Researcher: The target is an RNA polymerase sigma-70 region 2 domain-containing protein from unclassified Elusimicrobiota.

Target sequence: MLKSYHARYKKISLAKERKLIARAQNGSRKSRDELVLRHLSFIAFRLNIKVFSPYLQQYGEDMFSAAIPILYQKVTSYNLNYKDRTGKHRPVRFSSYIWKRIDGFIIDYLRKEFRTIPLASATTGEIKIVHPRHHP

Starting antibody Fv, with each chain numbered sequentially: VH: QVKLVQSGAEVKKPGASVKVSCKASGYTFTDYDIAWVRQAPGQGLEWIGEIDPKDGETNYAQKFQGRATMTADTSTSTVYMELSSLRSEDTAVYYCAREDDDGIAMDVWGQGTTVTVSS VL: DIQMTQSPSSLSASVGDRVTITCQASQDIYDFLNWYQQKPGKAPKLLIYYTDKLESGVPSRFSGSGSGTDYTFTISSLQPEDIATYYCQQFQSDRETFGGGTKVEIK

Predicted complex (target, then binder):
């Protein structure tokens, strides 16, 4: 996924990222939307890594669109006061906070699509399902 | 040589409007937000609002919502702050200030513009 | 809006004294706090940003600390040129606010 606004989506510091999160949690729609826009490429990145290419071609756009609400949820749930087990503040990148939830969503989405695929498609002479069964 | 140069002193009557300019130089104008802060005689600093020169988006303190209007002219690297329905309580020095590229702090300040509202 | 309560409103101290100024926010501001110095007749000057980070060119006798709602600004050894009014400022919300200021004088 290629960004057309490279200057708008420049890498930002952890301090600026935390400011956007804090302002979004305090009701700023501008800060919320900017944070989400800056992480759309992260969704595309995870899809390209996690999804076998034929399934990416078939489901990629739907998965991308369906993952966007997860970013909004995670903005709300981010803990600005996070402390490690020694009691020290350990702020993390928003991408580090969300990646397991994005990957879990991708896996669950594909499992749901597998359940809708006709079982007869695996019989002799039919179109072969290219993604073998697996368990997470 | 980052510099903010403000327009000169203004004297206004109650009910009028005032428009203060702030000309930026020495940096990429559209990369940094500009805040406006005022200080009444003998009083503390009061944040009025801020503008993003890139897209013209603004945030105003609640007290100034509806009275303050900030605009940016990228062709002249100038920000304007207009305050309407002036009262004697609006007599103050008005500062523009540049926020750093992260928007954390006001790291460069204009010289201030004195606005006097007298009946 | 987030209210910033700064104390004391004024203080007088001798050269070499340790000076401490406090700010209390009406809600958690997550270290999003700056300190400014304003000398008479001049624009404010940034000293400390993001609670404890010293702006370039600022003497090391100035420092900041705190968390949550409670923040502290310290001058470790007051100098004659430190006569000024000091302001805290939160940037946690889109509607930023200043503390009321602390006027520091030499005895």
């Amino acid at each position: 996924m290629l960004k057309s606004y490279h200057a708008r989506y420049k890498k930002i510091s952890l301090a600026k990222e935390r400011k956007l999160i804090a302002r979004a949690q305090n009701g700023s729609r501008k800060s919320r939307d900017e944070l989400v826009l800056r992480h759309l490429s992260f969704i595309a990145f995870r899809l390209n890594i996690k999804v076998f290419s034929p399934y990416l071609q078939q489901y990629g756009e739907d998965m991308f669109s369906a993952a966007i609400p997860i970013l909004y949820q995670k903005v709300t749930s981010y803990n600005l006061n996070y402390k490690d087990r020694t009691g020290k503040h350990r702020p993390v990148r928003f991408s580090s906070y969300i990646w397991k939830r994005i990957d879990g969503f991708i896996i669950d989405y594909l499992r749901k699509e597998f359940r809708t695929i006709p079982l007869a498609s695996a019989t002799t002479g039919e179109i072969k399902i290219v993604h073998p069964r697996h368990h997470p | 040589q980052v510099k903010l140069v403000q327009s000169g002193a203004e004297v206004k009557k109650p009910g009028a409007s005032v428009k203060v300019s702030c000309k930026a130089s020495g940096y990429t104008f559209t990369d940094y937000d500009i805040a406006w802060v005022r200080q009444a005689p003998g009083q503390g600093l009061e944040w009025i609002g801020e503008i993003d020169p890139k897209d013209g988006e603004t945030n105003y303190a609640q007290k100034f919502q509806g009275r303050a209007t900030m605009t940016a002219d990228t062709s002249t690297s100038t920000v304007y702050m207009e305050l309407s329905s002036l009262r004697s309580e609006d007599t103050a020095v008005y500062y523009c200030a540049r926020e750093d590229d992260d928007g954390i702090a006001m790291d460069v300040w204009g010289q201030g513009t004195t606005v006097t509202v007298s009946s | 809006d987030i209210q910033m309560t700064q104390s004391p409103s004024s203080l007088s101290a001798s050269v070499g004294d340790r000076v401490t100024i406090t700010c209390q926010a009406s809600q958690d501001i997550y270290d999003f706090l700056n300190w400014y110095q304003q000398k008479p007749g001049k624009a404010p000057k940034l000293l400390i940003y993001y609670t404890d980070k010293l702006e370039s060119g600022v003497p090391s006798r100035f420092s900041g600390s705190g968390s949550g709602t409670d923040y502290t600004f310290t001058i470790s050894s007051l100098q004659p040129e430190d006569i000024a009014t000091y302001y805290c400022q939160q940037f946690q919300s889109d509607r930023e606010t200043f503390g009321g200021g602390t006027k520091v004088e030499i005895k």

Modeller: Every structure and outcome here comes from computed predictions of the interface, with no measurement of binding behind it.

Researcher: Light-chain S93 hydrogen-bonds through its backbone to target R23. What does S93T do?

Modeller: This candidate is expected to be a stronger binder, and it becomes the baseline. Threonine keeps the backbone bond and also rests against target N26. Its extra methyl group probably adds packing without disturbing the loop.

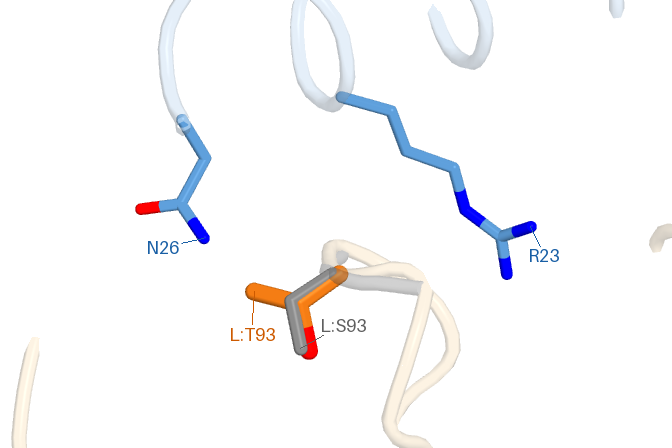
Light-chain S93T beside target R23 and N26, with the old side chain gray, the new one orange and target residues blue. Only one of the repeated predictions is pictured each time, with dashes for its possible hydrogen bonds; a bond that most other predictions lack is treated as absent in the text.

Researcher: Heavy-chain I104 sits against target A15. How does I104L compare with that baseline?

Modeller: We expect a stronger binder, so the change is carried forward. Leucine meets the same alanine, and the contacts alone don't explain the gain. Moving the side-chain branch farther from the backbone may allow a more comfortable fit.

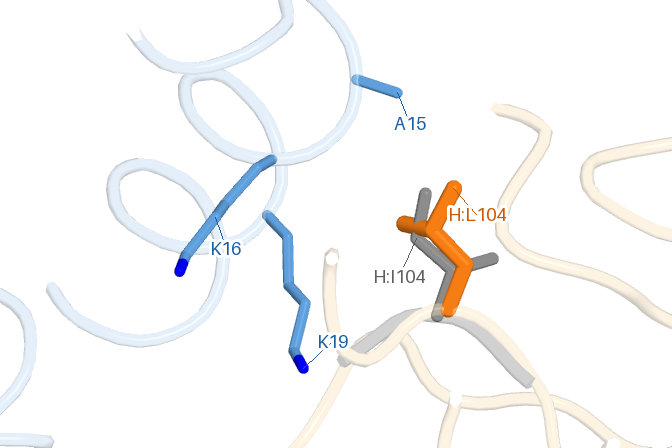
Heavy-chain I104L with target A15, K16 and K19.

Researcher: Light-chain Q92 makes a hydrogen bond to target N26. What happens with Q92A?

Modeller: The prediction is a stronger binder, and alanine joins the baseline. It only grazes target A22 and R23, but nearby light-chain D94 recovers a hydrogen bond to target S28 seen in the starting model. Replacing glutamine may let the loop settle in a way that outweighs the lost bond.

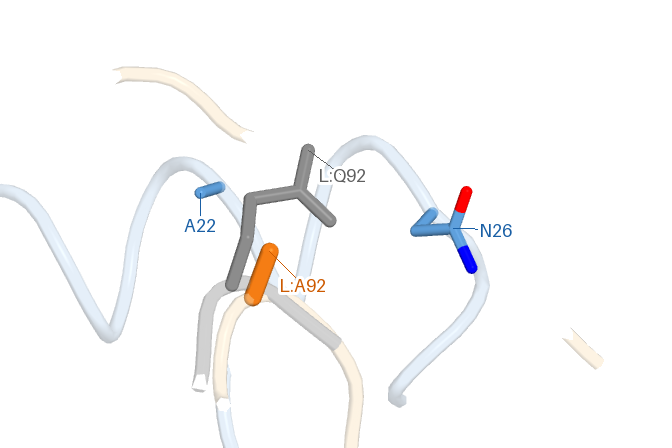
Light-chain Q92A near target A22 and N26.

Researcher: Heavy-chain E50 forms a salt bridge with target R23. What about the shorter acid, E50D?

Modeller: Predicted binding is about the same, so the baseline keeps glutamate. Aspartate has no lasting contact with the target. The bridge may be dispensable because light-chain D94 and E96 also pair with that arginine.

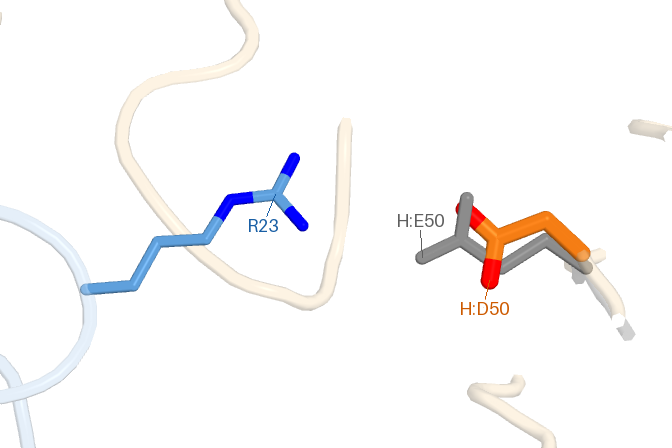
Heavy-chain E50D and target R23.

Researcher: Light-chain D94 pairs with target R23 and hydrogen-bonds to target S28. How does D94A fare?

Modeller: It is expected to be a weaker binder, and aspartate stays. Alanine merely brushes the arginine and offers neither a charge nor a side-chain hydrogen bond acceptor. Losing those interactions is the likely cost, though this candidate cannot separate their contributions.

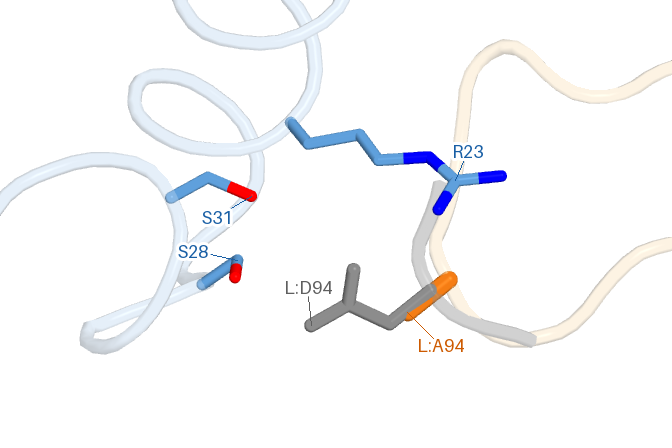
Light-chain D94A with target R23, S28 and S31.

Researcher: Light-chain Y50 lies against target A15 and hydrogen-bonds to target R18. What comes of Y50Q?

Modeller: Expected binding is essentially unchanged, and the baseline stands. Glutamine loses the hydrogen bond and only skims the alanine. That suggests the tyrosine's contacts contribute little on balance.

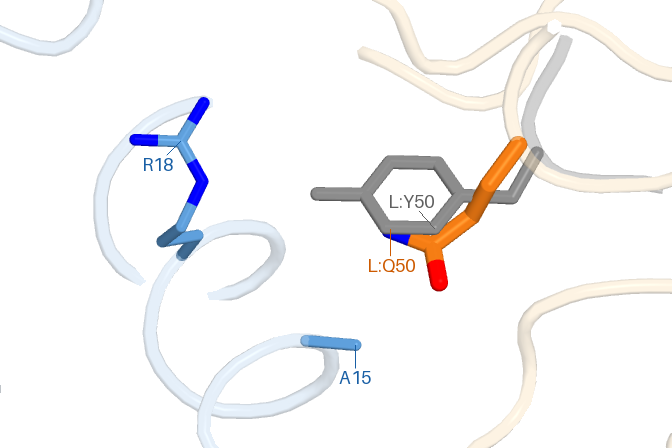
Light-chain Y50Q beside target A15 and R18.

Researcher: The backbone of heavy-chain G103 hydrogen-bonds to target K19. What does G103N give?

Modeller: A weaker binder is expected, so glycine remains. Asparagine holds no consistent target contact, and its neighbours shift: heavy-chain D102 stops packing against target K16, while heavy-chain D101 gains a salt bridge to that lysine. Glycine permits backbone shapes that are costly for most residues, so adding a side chain probably reshapes the loop and pulls it from target K19.

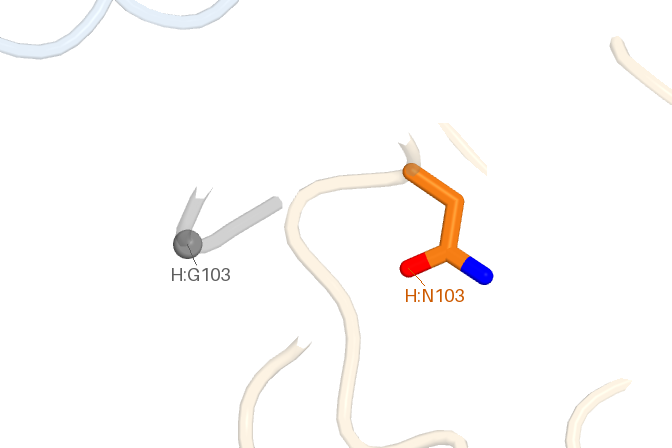
Heavy-chain G103N, with the old binder overlaid on the new pose and no target residue close enough to draw.

Researcher: Light-chain Y30 rests on L80 and N81 in a target loop. What is the effect of Y30R?

Modeller: That candidate is predicted to be a weaker binder and is set aside. Arginine still touches target L80 and adds a hydrogen bond to target Q25, while the backbone of light-chain A92 gains one to target N26. However, the packing against target N81 goes. A flat ring may suit this surface better than a flexible positive side chain, especially on a target so rich in lysine and arginine.

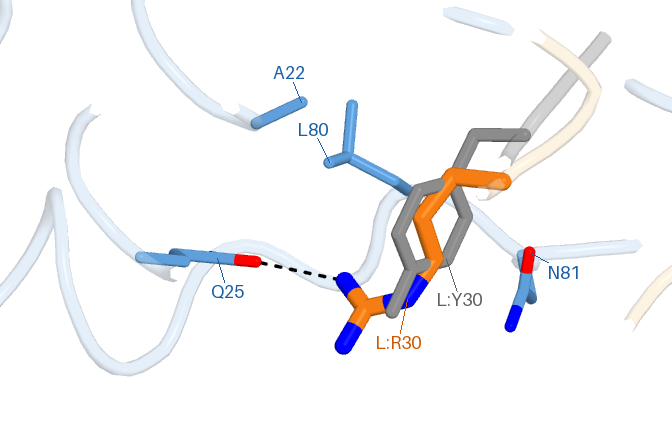
Light-chain Y30R with target A22, Q25, L80 and N81.

Researcher: Heavy-chain D101 makes only glancing contact with target K16. Does D101Y alter anything?

Modeller: It is expected to bind about as well, and aspartate is retained. Tyrosine is just as loosely associated with the lysine, so its ring apparently finds little to pack against. Elsewhere, heavy-chain E57 loses a salt bridge to target K30 without an evident net penalty.

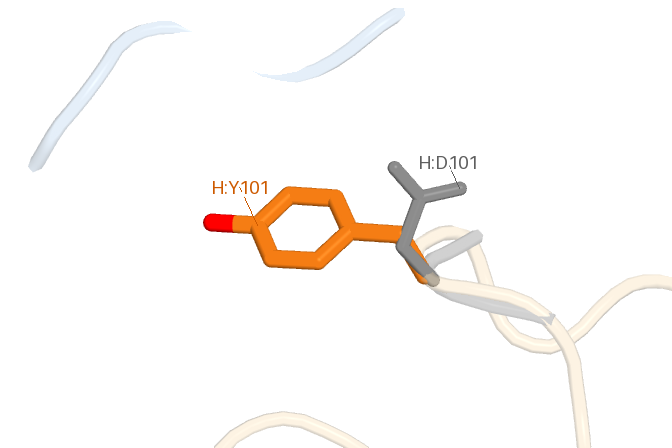
Heavy-chain D101Y, with no target residue near enough to be shown.

Researcher: Light-chain F32 lies across R18, K19 and A22 on a target helix. Where does F32V leave us?

Modeller: With what is expected to be a much weaker binder, so phenylalanine stays. Of those partners, valine reaches only target K19. Heavy-chain D101 gains a salt bridge to target K10, and heavy-chain L104 now meets target K19, but these do not compensate. Valine is probably too small to cover the helix face as the ring does.

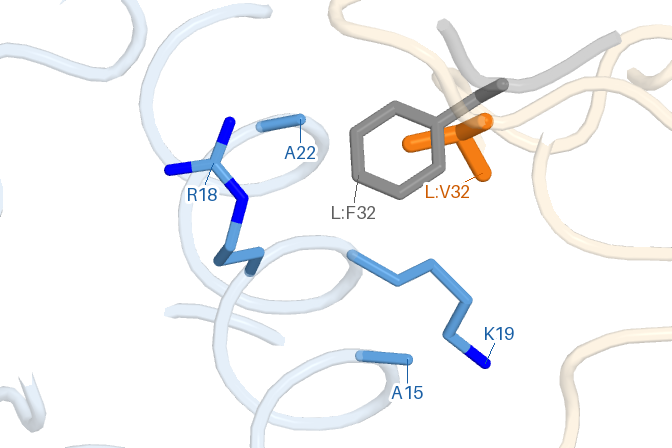
Light-chain F32V beside target A15, R18, K19 and A22.

Researcher: Heavy-chain D52 has a salt bridge to target K30. How does the neutral change D52Q compare?

Modeller: The predictions put it level with the baseline, which is kept. Glutamine makes no persistent target contact. The bridge may matter little because heavy-chain E57 offers that lysine another acidic partner.

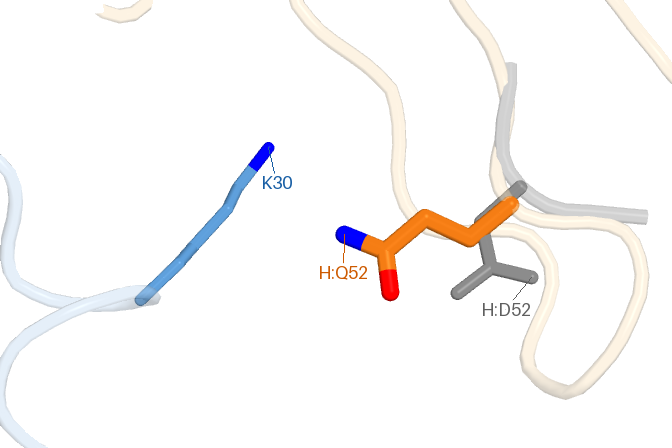
Heavy-chain D52Q and target K30.

Researcher: Returning to light-chain F32 and its packing against target R18, K19 and A22, what about F32W?

Modeller: A much weaker binder is expected, and the change is dropped. The complex has no reliable predicted arrangement, so new contacts cannot be assigned. Tryptophan may be too bulky. Together with valine, it suggests a space closely matched to phenylalanine.

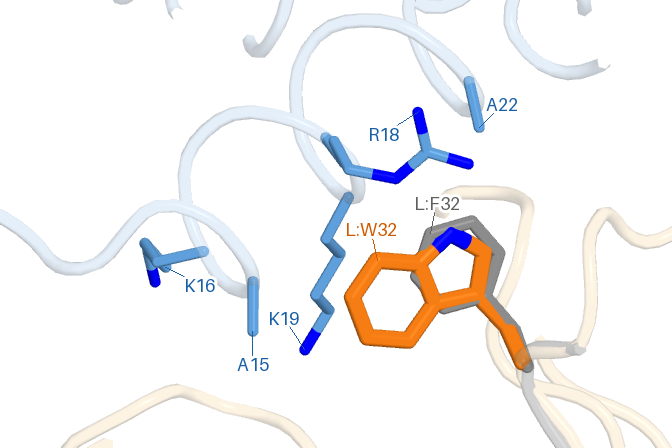
Light-chain F32W with target A15, K16, R18, K19 and A22.

Researcher: Light-chain A92 lightly touches target A22 and R23. What does A92M do?

Modeller: It is expected to be neither a stronger nor a weaker binder, so alanine stays. Methionine fits against target A22 and N26 for no net gain. Since a long side chain is tolerated, the earlier benefit of alanine may come from removing glutamine's polar amide rather than from making room.

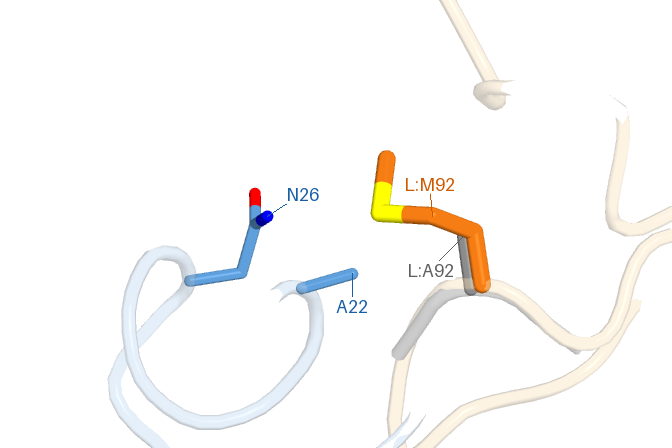
Light-chain A92M near target A22 and N26.

Researcher: Light-chain Y50 still contacts target A15 and hydrogen-bonds to target R18. How does Y50W turn out?

Modeller: This candidate is expected to be a much weaker binder, and tyrosine is retained. Tryptophan keeps the alanine contact but loses the hydrogen bond, and heavy-chain E57 loses its bridge to target K30. Neither loss alone explains the drop, since light-chain Y50Q tolerates the first and heavy-chain D101Y the second. The larger ring may instead disturb how the antibody sits on the helix.

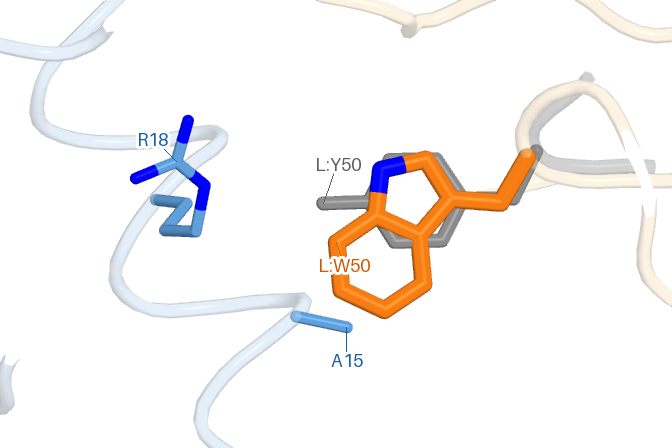
Light-chain Y50W beside target A15 and R18.

Researcher: Heavy-chain D102 hydrogen-bonds to target S13, leans on target K16 and bonds through its backbone to target K19. What follows from D102Q?

Modeller: Comparable binding is predicted, leaving the baseline as it is. Glutamine gives up the lysine contacts but hydrogen-bonds to both the backbone and side chain of target S13. The exchange seems to be roughly even.

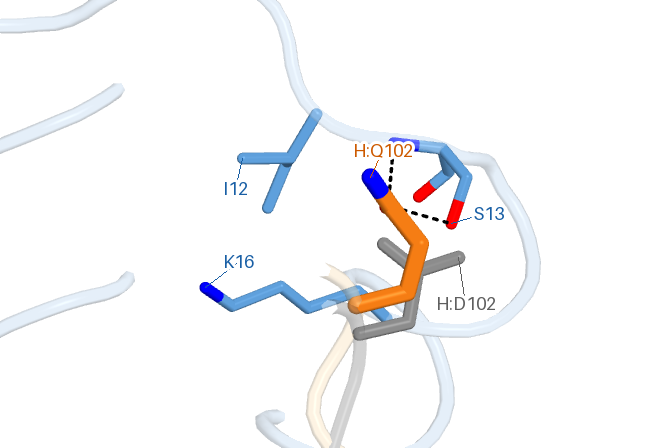
Heavy-chain D102Q with target I12, S13 and K16.

Researcher: Which design is best overall?

Modeller: The one carrying light-chain S93T, heavy-chain I104L and light-chain Q92A. It is expected to be a much stronger binder than the starting antibody, and its interface is predicted with confidence.

Final sequence: VH: QVKLVQSGAEVKKPGASVKVSCKASGYTFTDYDIAWVRQAPGQGLEWIGEIDPKDGETNYAQKFQGRATMTADTSTSTVYMELSSLRSEDTAVYYCAREDDDGLAMDVWGQGTTVTVSS VL: DIQMTQSPSSLSASVGDRVTITCQASQDIYDFLNWYQQKPGKAPKLLIYYTDKLESGVPSRFSGSGSGTDYTFTISSLQPEDIATYYCQQFATDRETFGGGTKVEIK

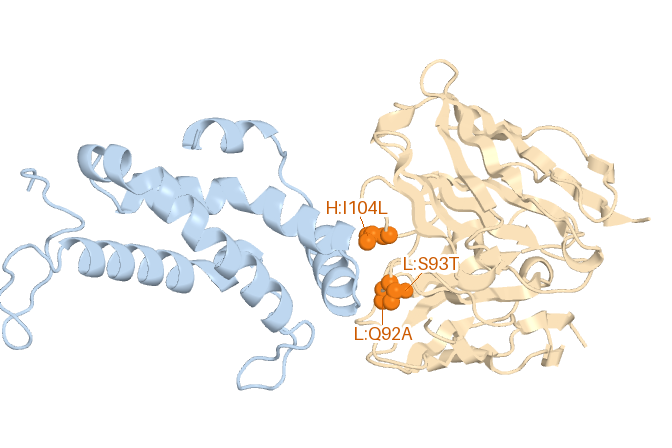
The whole final complex, with the target pale blue, the binder pale orange and side chains that differ from the start as orange spheres.

Researcher: What does this target want from a binder?

Modeller: The predictions favor a close fit against its positively charged helix, supported by well-placed acids. Light-chain position 32 wants phenylalanine across target R18, K19 and A22. Light-chain Y30 suits the target loop at L80 and N81, light-chain D94 supplies an acid for target R23 and S28, and heavy-chain G103 presents its backbone to target K19.

Around these, the predictions favor threonine at light-chain 93, leucine at heavy-chain 104 and a nonpolar residue, alanine or methionine, at light-chain 92. The acids at heavy-chain 50, 52, 101 and 102 each tolerate the one replacement examined, though that says nothing about changing them together.

The largest predicted penalties come from valine or tryptophan at light-chain 32 and tryptophan at light-chain 50, where tyrosine or glutamine serves. Also disfavored are arginine at light-chain 30, alanine at light-chain 94 and asparagine at heavy-chain 103.